The target was the ribonuclease P protein component.

Target sequence: MLPAAHRLTDSDAFRLTVRSGRRAGTRLLVVHLLVEESADQQPAQVGFTVSKAVGNAVVRNRVKRRLRHLTREHLSTLEELPGRVTMVVRALPASATATSAELGNDLQHSLGRLLGARVPA

Starting binder sequence: DTEEEFLEILESLSADELEKLFFFAVYLYFFLQADDESYEKAEEKYEEGRKELGDDLADKVDELVKKDPDMLEDYIFFAYDAFEEAEKNQ

The two are predicted to dock like this:
Amino acid sequence: MLPAAHRLTDSDAFRLTVRSGRRAGTRLLVVHLLVEESADQQPAQVGFTVSKAVGNAVVRNRVKRRLRHLTREHLSTLEELPGRVTMVVRALPASATATSAELGNDLQHSLGRLLGARVPA
Amino acid sequence: DTEEEFLEILESLSADELEKLFFFAVYLYFFLQADDESYEKAEEKYEEGRKELGDDLADKVDELVKKDPDMLEDYIFFAYDAFEEAEKNQ
Repeated sequence: MLPAAHRLTDSDAFRLTVRSGRRAGTRLLVVHLLVEESADQQPAQVGFTVSKAVGNAVVRNRVKRRLRHLTREHLSTLEELPGRVTMVVRALPASATATSAELGNDLQHSLGRLLGARVPA
Repeated sequence: DTEEEFLEILESLSADELEKLFFFAVYLYFFLQADDESYEKAEEKYEEGRKELGDDLADKVDELVKKDPDMLEDYIFFAYDAFEEAEKNQ
């Protein structure tokens, strides 16, 4: 489960992260990440959406729950970034039949690209 | 169907209107999920988005969402993807 302190509940933050953040995606998911270096430090905020094409409500809730669990493993890394961090994870239709390992690999891959592009090395 | 109607709306819109539609869909999404503590602010953002988008278009979107509320998460990204495509091709 993702703790309440890490749930993205602010609509302005959500739209800004999607509109102005960095984006990396795979066949299974898209990650939008925004780091506001001049803003107050706070717990990283993460939001999730799941395409209706993934399946019925039961399937979509399962995918969303798996992504919340997998994302929890990355929170410490996100909180090492300078400033306010917001992230939106969008599950694509192919995630309906993906295993937790596949989702985890794709999430890690997407974050690796986003964080690697930010690292000055 | 509601998805096709939404996609047809996107085809008629400029990049600026598509961005406003994206904002409105996000505000609507959070408004529909608002609890007692967040309701007043969520309503305020929804009304702001409605003003920017215009009542006629906002009413059409509200109607489509009423018919199929589960599509709203997709509508957000349909609008965003269309906005990005429109900016790329200008």

All structures and changes in binding described here came from prediction, not from measurement.

The first variant made two replacements in the starting binder, which served as the reference: F to M at position 30 and F to Y at position 83. F30 had rested against target T9, S11 and F14, and F83 against target R19. Predicted affinity decreased, and neither replacement was kept. M30 reached the same residues, Y83 added a hydrogen bond to target R19, and binder Y29 joined the interface, while binder V26 lost target S11. A flexible methionine may have filled the site less well than a ring, although Y83 could also have been responsible.

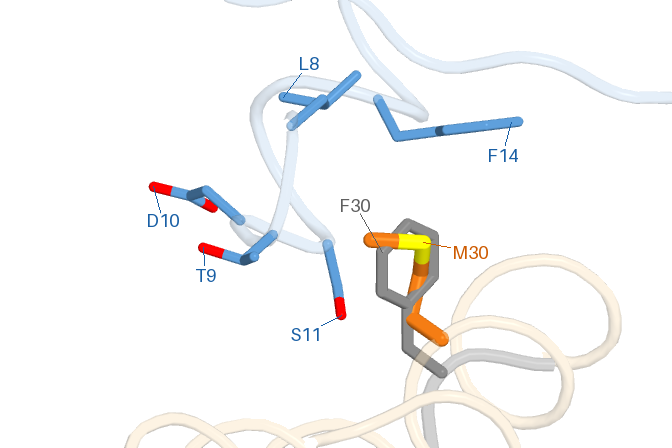
F to M at position 30 is shown beside target T9, S11 and F14, with the old side chain gray, the new one orange and target residues blue. The close-ups each come from a single predicted structure, whose polar contacts are dashed; the discussion ignores those that don't recur across predictions.

F to H at position 30 was next paired with I to T at position 76. Both original residues lay by target F14, although I76 only grazed it. This variant ranked far lower, and the starting design remained the reference. No reliable binding arrangement emerged, plausibly because two more polar side chains made poor partners for the target's phenyl ring.

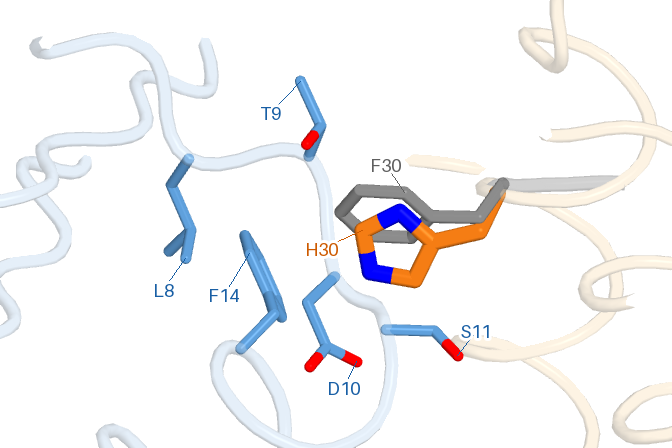
F to H at position 30 is overlaid on the reference pose near target T9, S11 and F14.

Another variant combined F to V at position 22 with E to Q at position 84. F22 had packed against target R15 and V18, and E84 had formed a salt bridge with target R23. A large decrease in predicted affinity followed, and the pair was dropped. The binder could not be placed with confidence. Valine probably lacked the reach of phenylalanine, and glutamine gave up the charge that complemented the arginine.

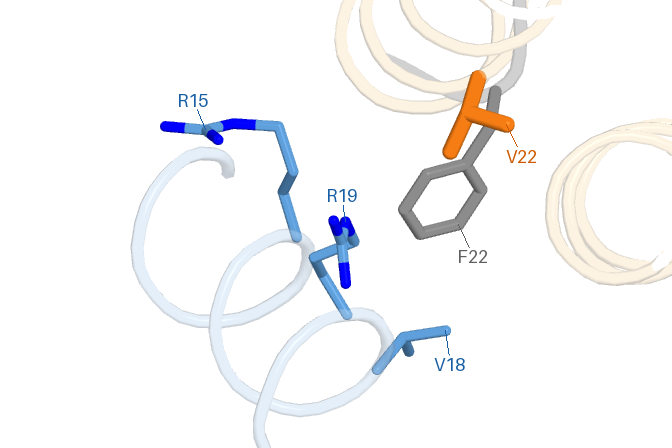
F to V at position 22 appears with target R15, V18 and R19.

The replacements D to G at position 36, in a loop, and A to E at position 42, in helix 3, involved residues with no persistent target contact. Predicted affinity increased, and this variant became the reference. E42 hydrogen-bonded to both the backbone and the side chain of target S11, while binder K45 gained a salt bridge with target D10 and packing against target D12. These additions may have outweighed the repulsion between E42 and nearby target D10, though G36 could also have contributed.

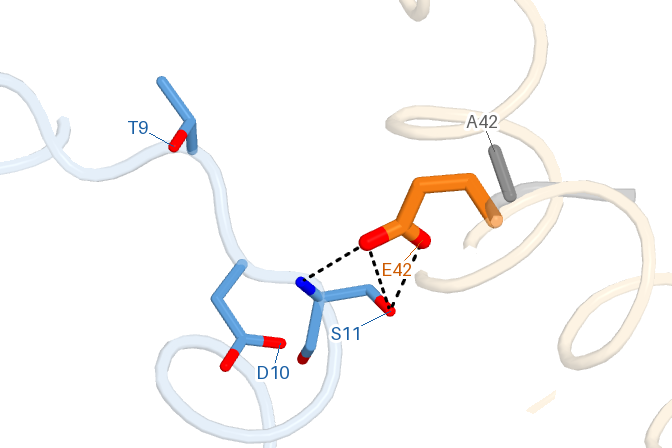
A to E at position 42 is shown with target T9, D10 and S11.

In helix 2, V to L at position 26 accompanied F to W at position 30. V26 had touched target S11, F14 and R15, while F30 had covered target T9, D10, S11 and F14. The variant ranked far below the reference and was discarded. Its position on the target was uncertain. Both side chains stayed hydrophobic but grew, which suggested that their shared patch had too little room for the combined bulk.

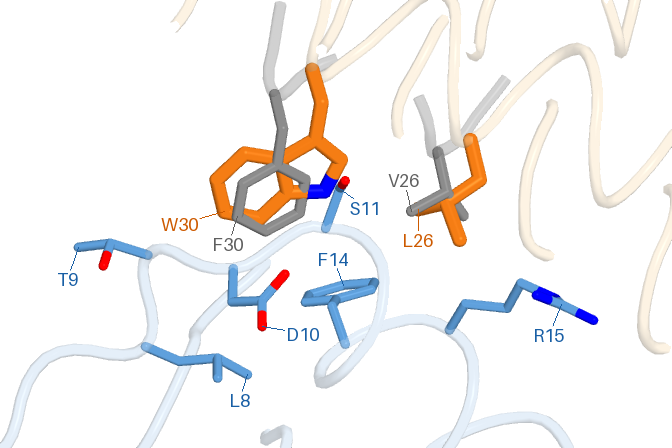
V to L at position 26 and F to W at position 30 appear with target T9, S11, F14 and R15.

F to I at position 22 was tested with F to S at position 77. F22 had lain against target R15 and V18, and F77, in helix 5, against target F14, V18, T49 and R90. Predicted affinity decreased sharply, so both phenylalanines stayed. No dependable complex was obtained. Removing two rings that converged on target V18 probably stripped away much of the buried nonpolar surface.

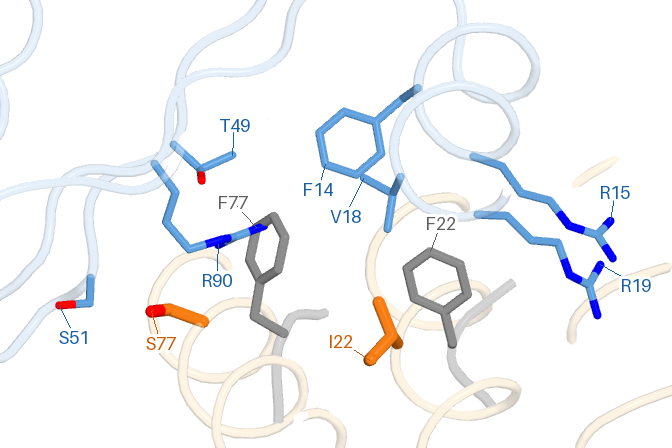
F to I at position 22 and F to S at position 77 are shown with target F14, R15, V18, T49 and R90.

The next variant carried E to A at position 19 and F to I at position 23. E19 had formed a salt bridge with target R19, and F23 had leaned on target R15. It ranked far lower and was not retained. Neither new residue held a lasting contact, the binder shifted, and binder D81 lost its salt bridge with target R90. The original pair may have helped to orient helix 2 along the target's arginines.

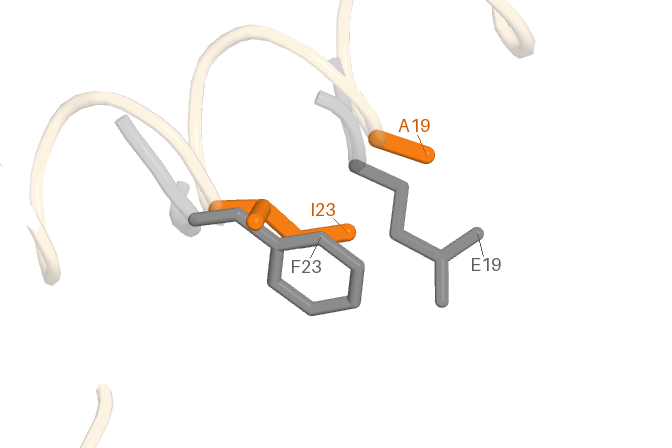
E to A at position 19 and F to I at position 23 are shown with the earlier binder overlaid on the new pose and no target residue close enough to draw.

S to N at position 14, in a loop, and E to R at position 43, in helix 3, altered residues that did not regularly meet the target. The variant ranked higher and was adopted as the reference. The new residues also stayed out of steady contact, so the interface did not explain the gain.

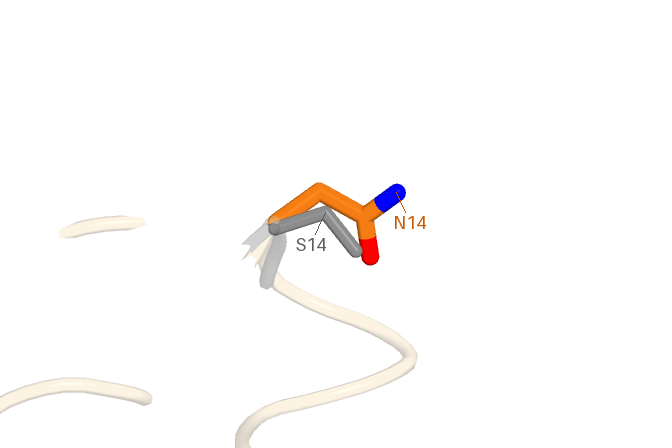
S to N at position 14 is shown, with no target residue near enough to draw.

D to H at position 68 was combined with F to Q at position 77. Loop residue D68 had paired with the charge of target K52, and F77 had sat among target F14, V18, T49 and R90. The decrease in predicted affinity was large, leaving the reference unchanged. No trustworthy placement was found. Like serine before it, glutamine was probably too polar to stand in for the ring, but the loss of charge at position 68 could have mattered too.

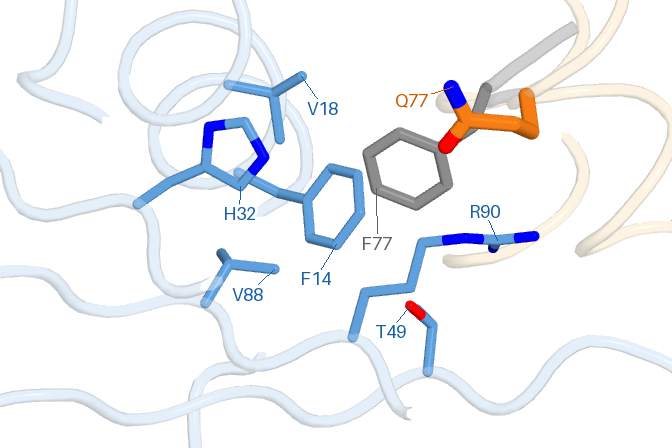
F to Q at position 77 appears with target F14, V18, T49 and R90.

Another pairing was V to I at position 26 and D to S at position 70. V26 had contacted target S11, F14 and R15, while D70 had packed against target K52 and R60 and formed a salt bridge with the latter. Predicted affinity was essentially unchanged, and the reference was kept. I26 retained the same partners and S70 hydrogen-bonded to target K52. Among other adjustments, binder Y80 gained a hydrogen bond to target R23. Isoleucine, branched like valine, apparently fitted, and the new bonds may have offset the lost salt bridge.

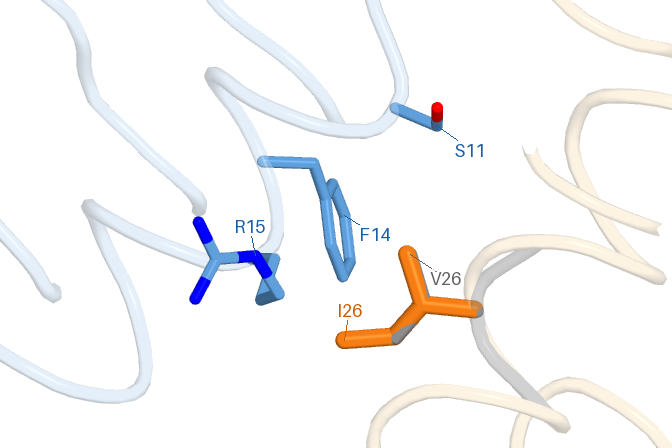
V to I at position 26 is shown with target S11, F14 and R15.

F to D at position 22 came with D to E at position 70. The ring had met target R15 and V18, and the aspartate target K52 and R60. Ranking far lower, this variant was set aside. Its binding geometry was unresolved. Since E70 preserved the charge, the likelier cause was a carboxylate replacing the ring beside nonpolar target V18, although the two effects were not separated.

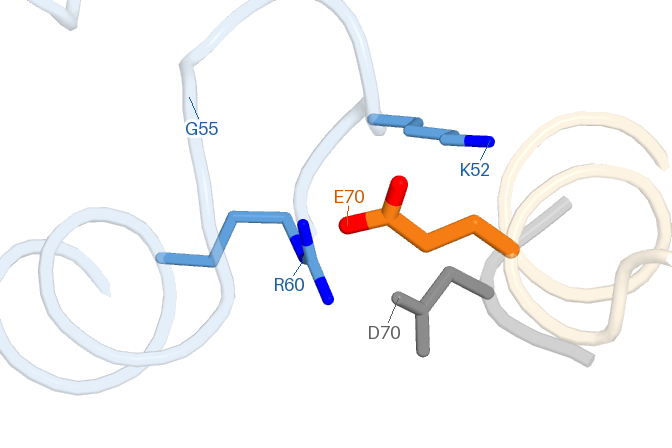
D to E at position 70 is overlaid on the reference pose near target K52, G55 and R60.

In helix 5, Y to D at position 80 was joined by E to Q at position 84. Y80 had packed against target V18 and R19, and E84 had paired with target R23. The variant ranked about level with the reference and did not replace it. D80 formed a salt bridge with target R19, perhaps compensating as binder E87 lost its own and Q84 disengaged. The tolerance of Q84 here pointed to V22 as the main problem in the earlier variant containing both.

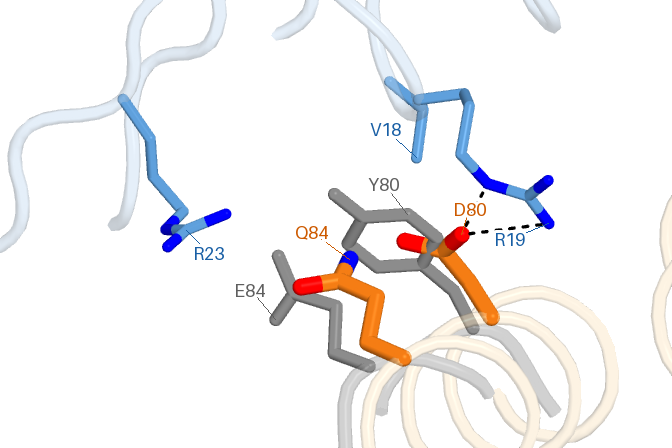
Y to D at position 80 and E to Q at position 84 appear with target V18, R19 and R23.

D to A at position 81 and E to D at position 87 changed the salt-bridge partners of target R90 and R19, respectively. Predicted affinity stayed about the same, and neither was carried forward. Both bridges disappeared, while binder Y80 gained a hydrogen bond to the backbone of target R19. These ion pairs probably contributed little, as is common where water competes for the charges.

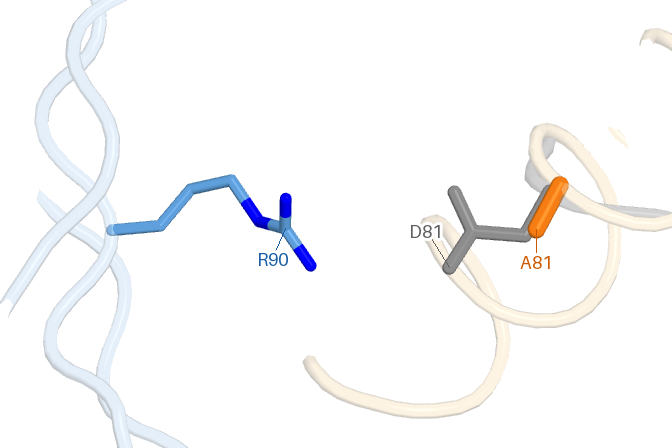
D to A at position 81 is shown with target R90.

V to Q at position 26 was then tried with E to Y at position 42. V26 had nestled against target S11, F14 and R15, and E42 had hydrogen-bonded to the same serine. Predicted affinity decreased greatly, and the reference stood. The modelling gave no credible bound arrangement. Glutamine may have introduced a polar group into a snug site, while tyrosine may have disrupted the hydrogen bonds to target S11.

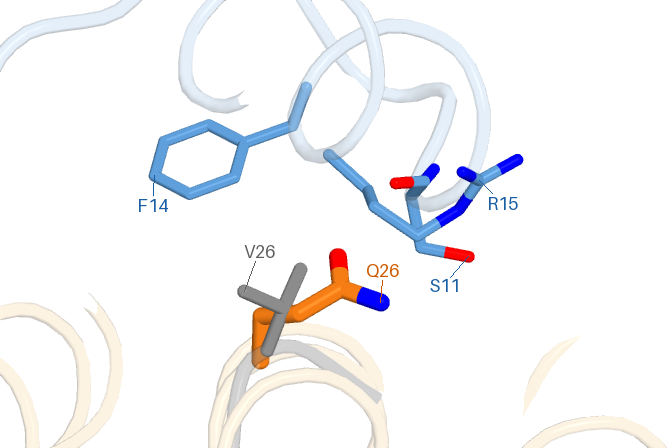
V to Q at position 26 appears with target S11, F14 and R15.

A further variant introduced A to I at position 25 and F to L at position 83. A25 had made no stable target contact, whereas F83 had rested on target R19. This pair ranked higher and gave the new reference. L83 kept the contact, and I25 remained outside the interface. Binder F22, Y27 and Y80 gained contacts with target R19, D12 and R23, respectively. Meanwhile, binder V26 and Y27 lost interactions with target R15, and binder F77 with target F14. A subtle repacking may have improved the fit, but neither replacement could be credited alone.

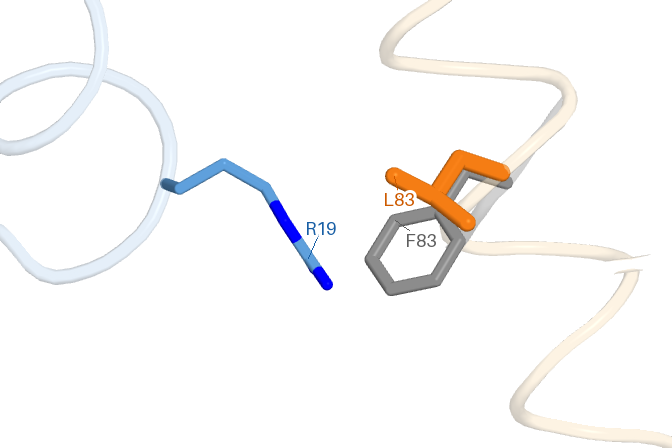
F to L at position 83 is shown with target R19.

F to Q at position 30 was paired with L to E at position 83. F30 had covered target T9, D10, S11 and F14, and L83 had touched target R19. The variant was rejected after a steep decrease in predicted affinity. Its contacts could not be assigned reliably. Both replacements traded nonpolar packing for polar groups, and any attraction between E83 and target R19 was apparently insufficient to compensate.

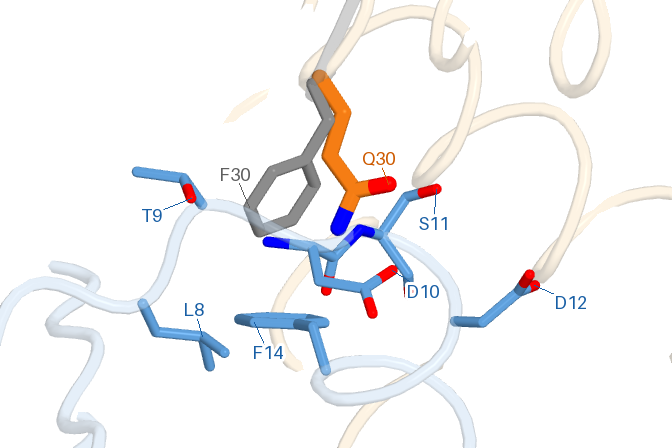
F to Q at position 30 is overlaid on the reference pose beside target T9, D10, S11 and F14.

D to E at position 68 and L to D at position 83 altered a salt bridge with target K52 and a packing contact with target R19. The variant ranked lower and was not kept. E68 preserved its bridge and D83 formed one with target R19, but binder E19 lost its bridge to that arginine, and binder Y80 lost contacts with target R23 and H32. The new acid may simply have displaced an existing partner while sacrificing packing.

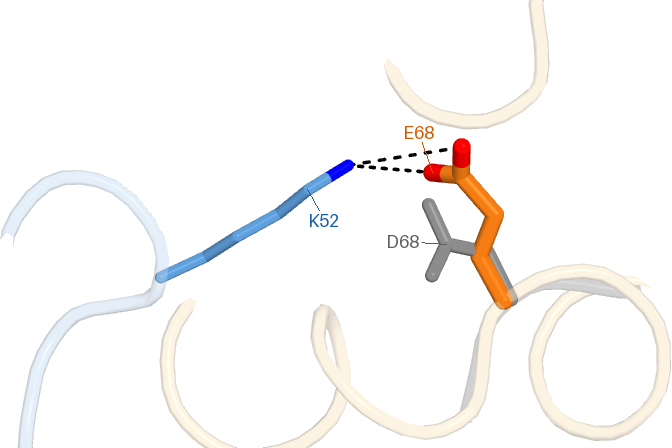
D to E at position 68 appears with target K52.

Y to S at position 80 was examined with E to Y at position 87. Y80 had packed against target V18, R19 and H32 and hydrogen-bonded to target R23, while E87 had paired with target R19. There was little change in predicted affinity, and the reference was retained. S80 only brushed target V18 and R19, Y87 scarcely reached that arginine, and binder E19 lost its salt bridge. The contacts did not explain this tolerance, although it agreed with the earlier result at position 80.

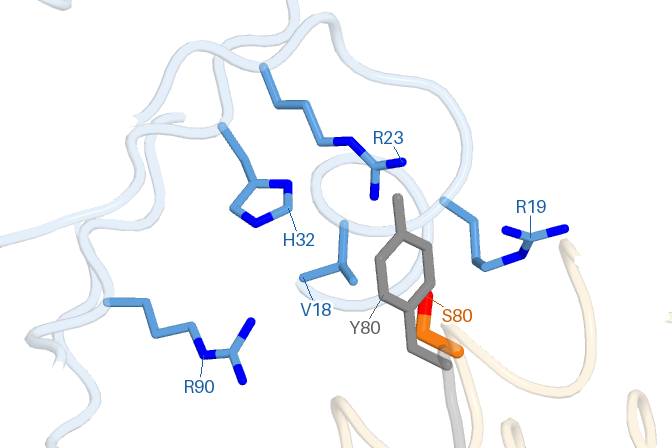
Y to S at position 80 is shown with target V18, R19, R23 and H32.

F to G at position 30 was combined with K to E at position 45. F30 had lain over target T9, D10, S11 and F14, and K45 had formed salt bridges with target D10 and D12. The variant ranked far lower, and both replacements were discarded. No well-defined complex resulted. Glycine removed the ring and may have weakened helix 2, while E45 probably repelled the two target aspartates.

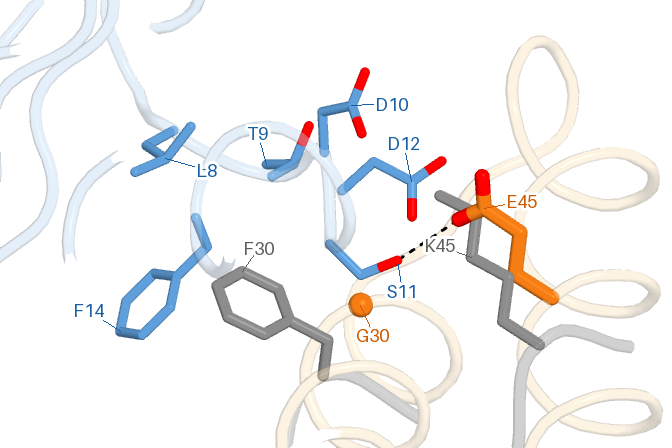
F to G at position 30 and K to E at position 45 appear with target T9, D10, S11, D12 and F14.

The best design overall was the reference established by A to I at position 25 and F to L at position 83. It also carried S to N at position 14, D to G at position 36, A to E at position 42 and E to R at position 43. It ranked far higher than the starting binder, and its interface was predicted with confidence.

Final binder sequence: DTEEEFLEILESLNADELEKLFFFIVYLYFFLQADGESYEKEREKYEEGRKELGDDLADKVDELVKKDPDMLEDYIFFAYDALEEAEKNQ

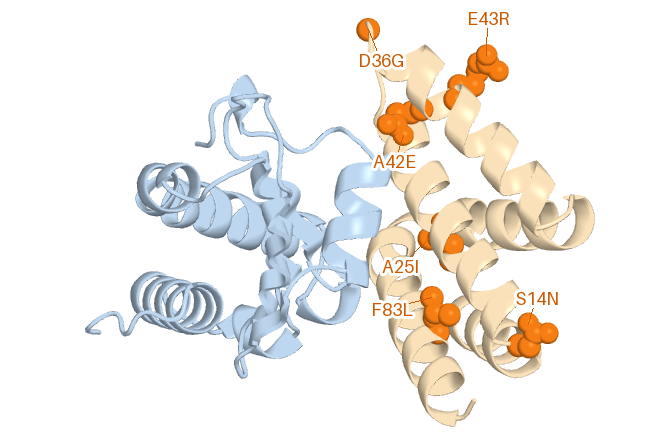
The whole final complex is shown with the target pale blue, the binder pale orange and side chains that differ from the start as orange spheres.

The predictions favored a nonpolar center built from binder F22, V26, F30 and F77, covering the target from T9 to R19 and extending to target T49 and R90. Every variant that replaced one of these three phenylalanines ranked lower, usually far lower, although each also carried a second replacement. Position 26 appeared to suit a compact, branched side chain, valine or isoleucine. Keeping binder E19 and F23 together, against target R19 and R15, was also favored.

Around this center, the favored arrangement placed a positive residue at position 45 beside target D10 and D12, a hydrogen-bond acceptor at position 42 beside target S11, and a nonpolar residue such as leucine at position 83 against target R19. Binder D68, E73 and D74 supplied polar contacts with target V50 to K52 and with target K64, though the latter two binder residues were never varied. Positions 80, 81, 84 and 87 were more permissive, and position 70 accepted serine. The predictions argued against shrinking the central rings, making the center polar, enlarging positions 26 and 30 together, or giving up packing at position 83 for another salt bridge.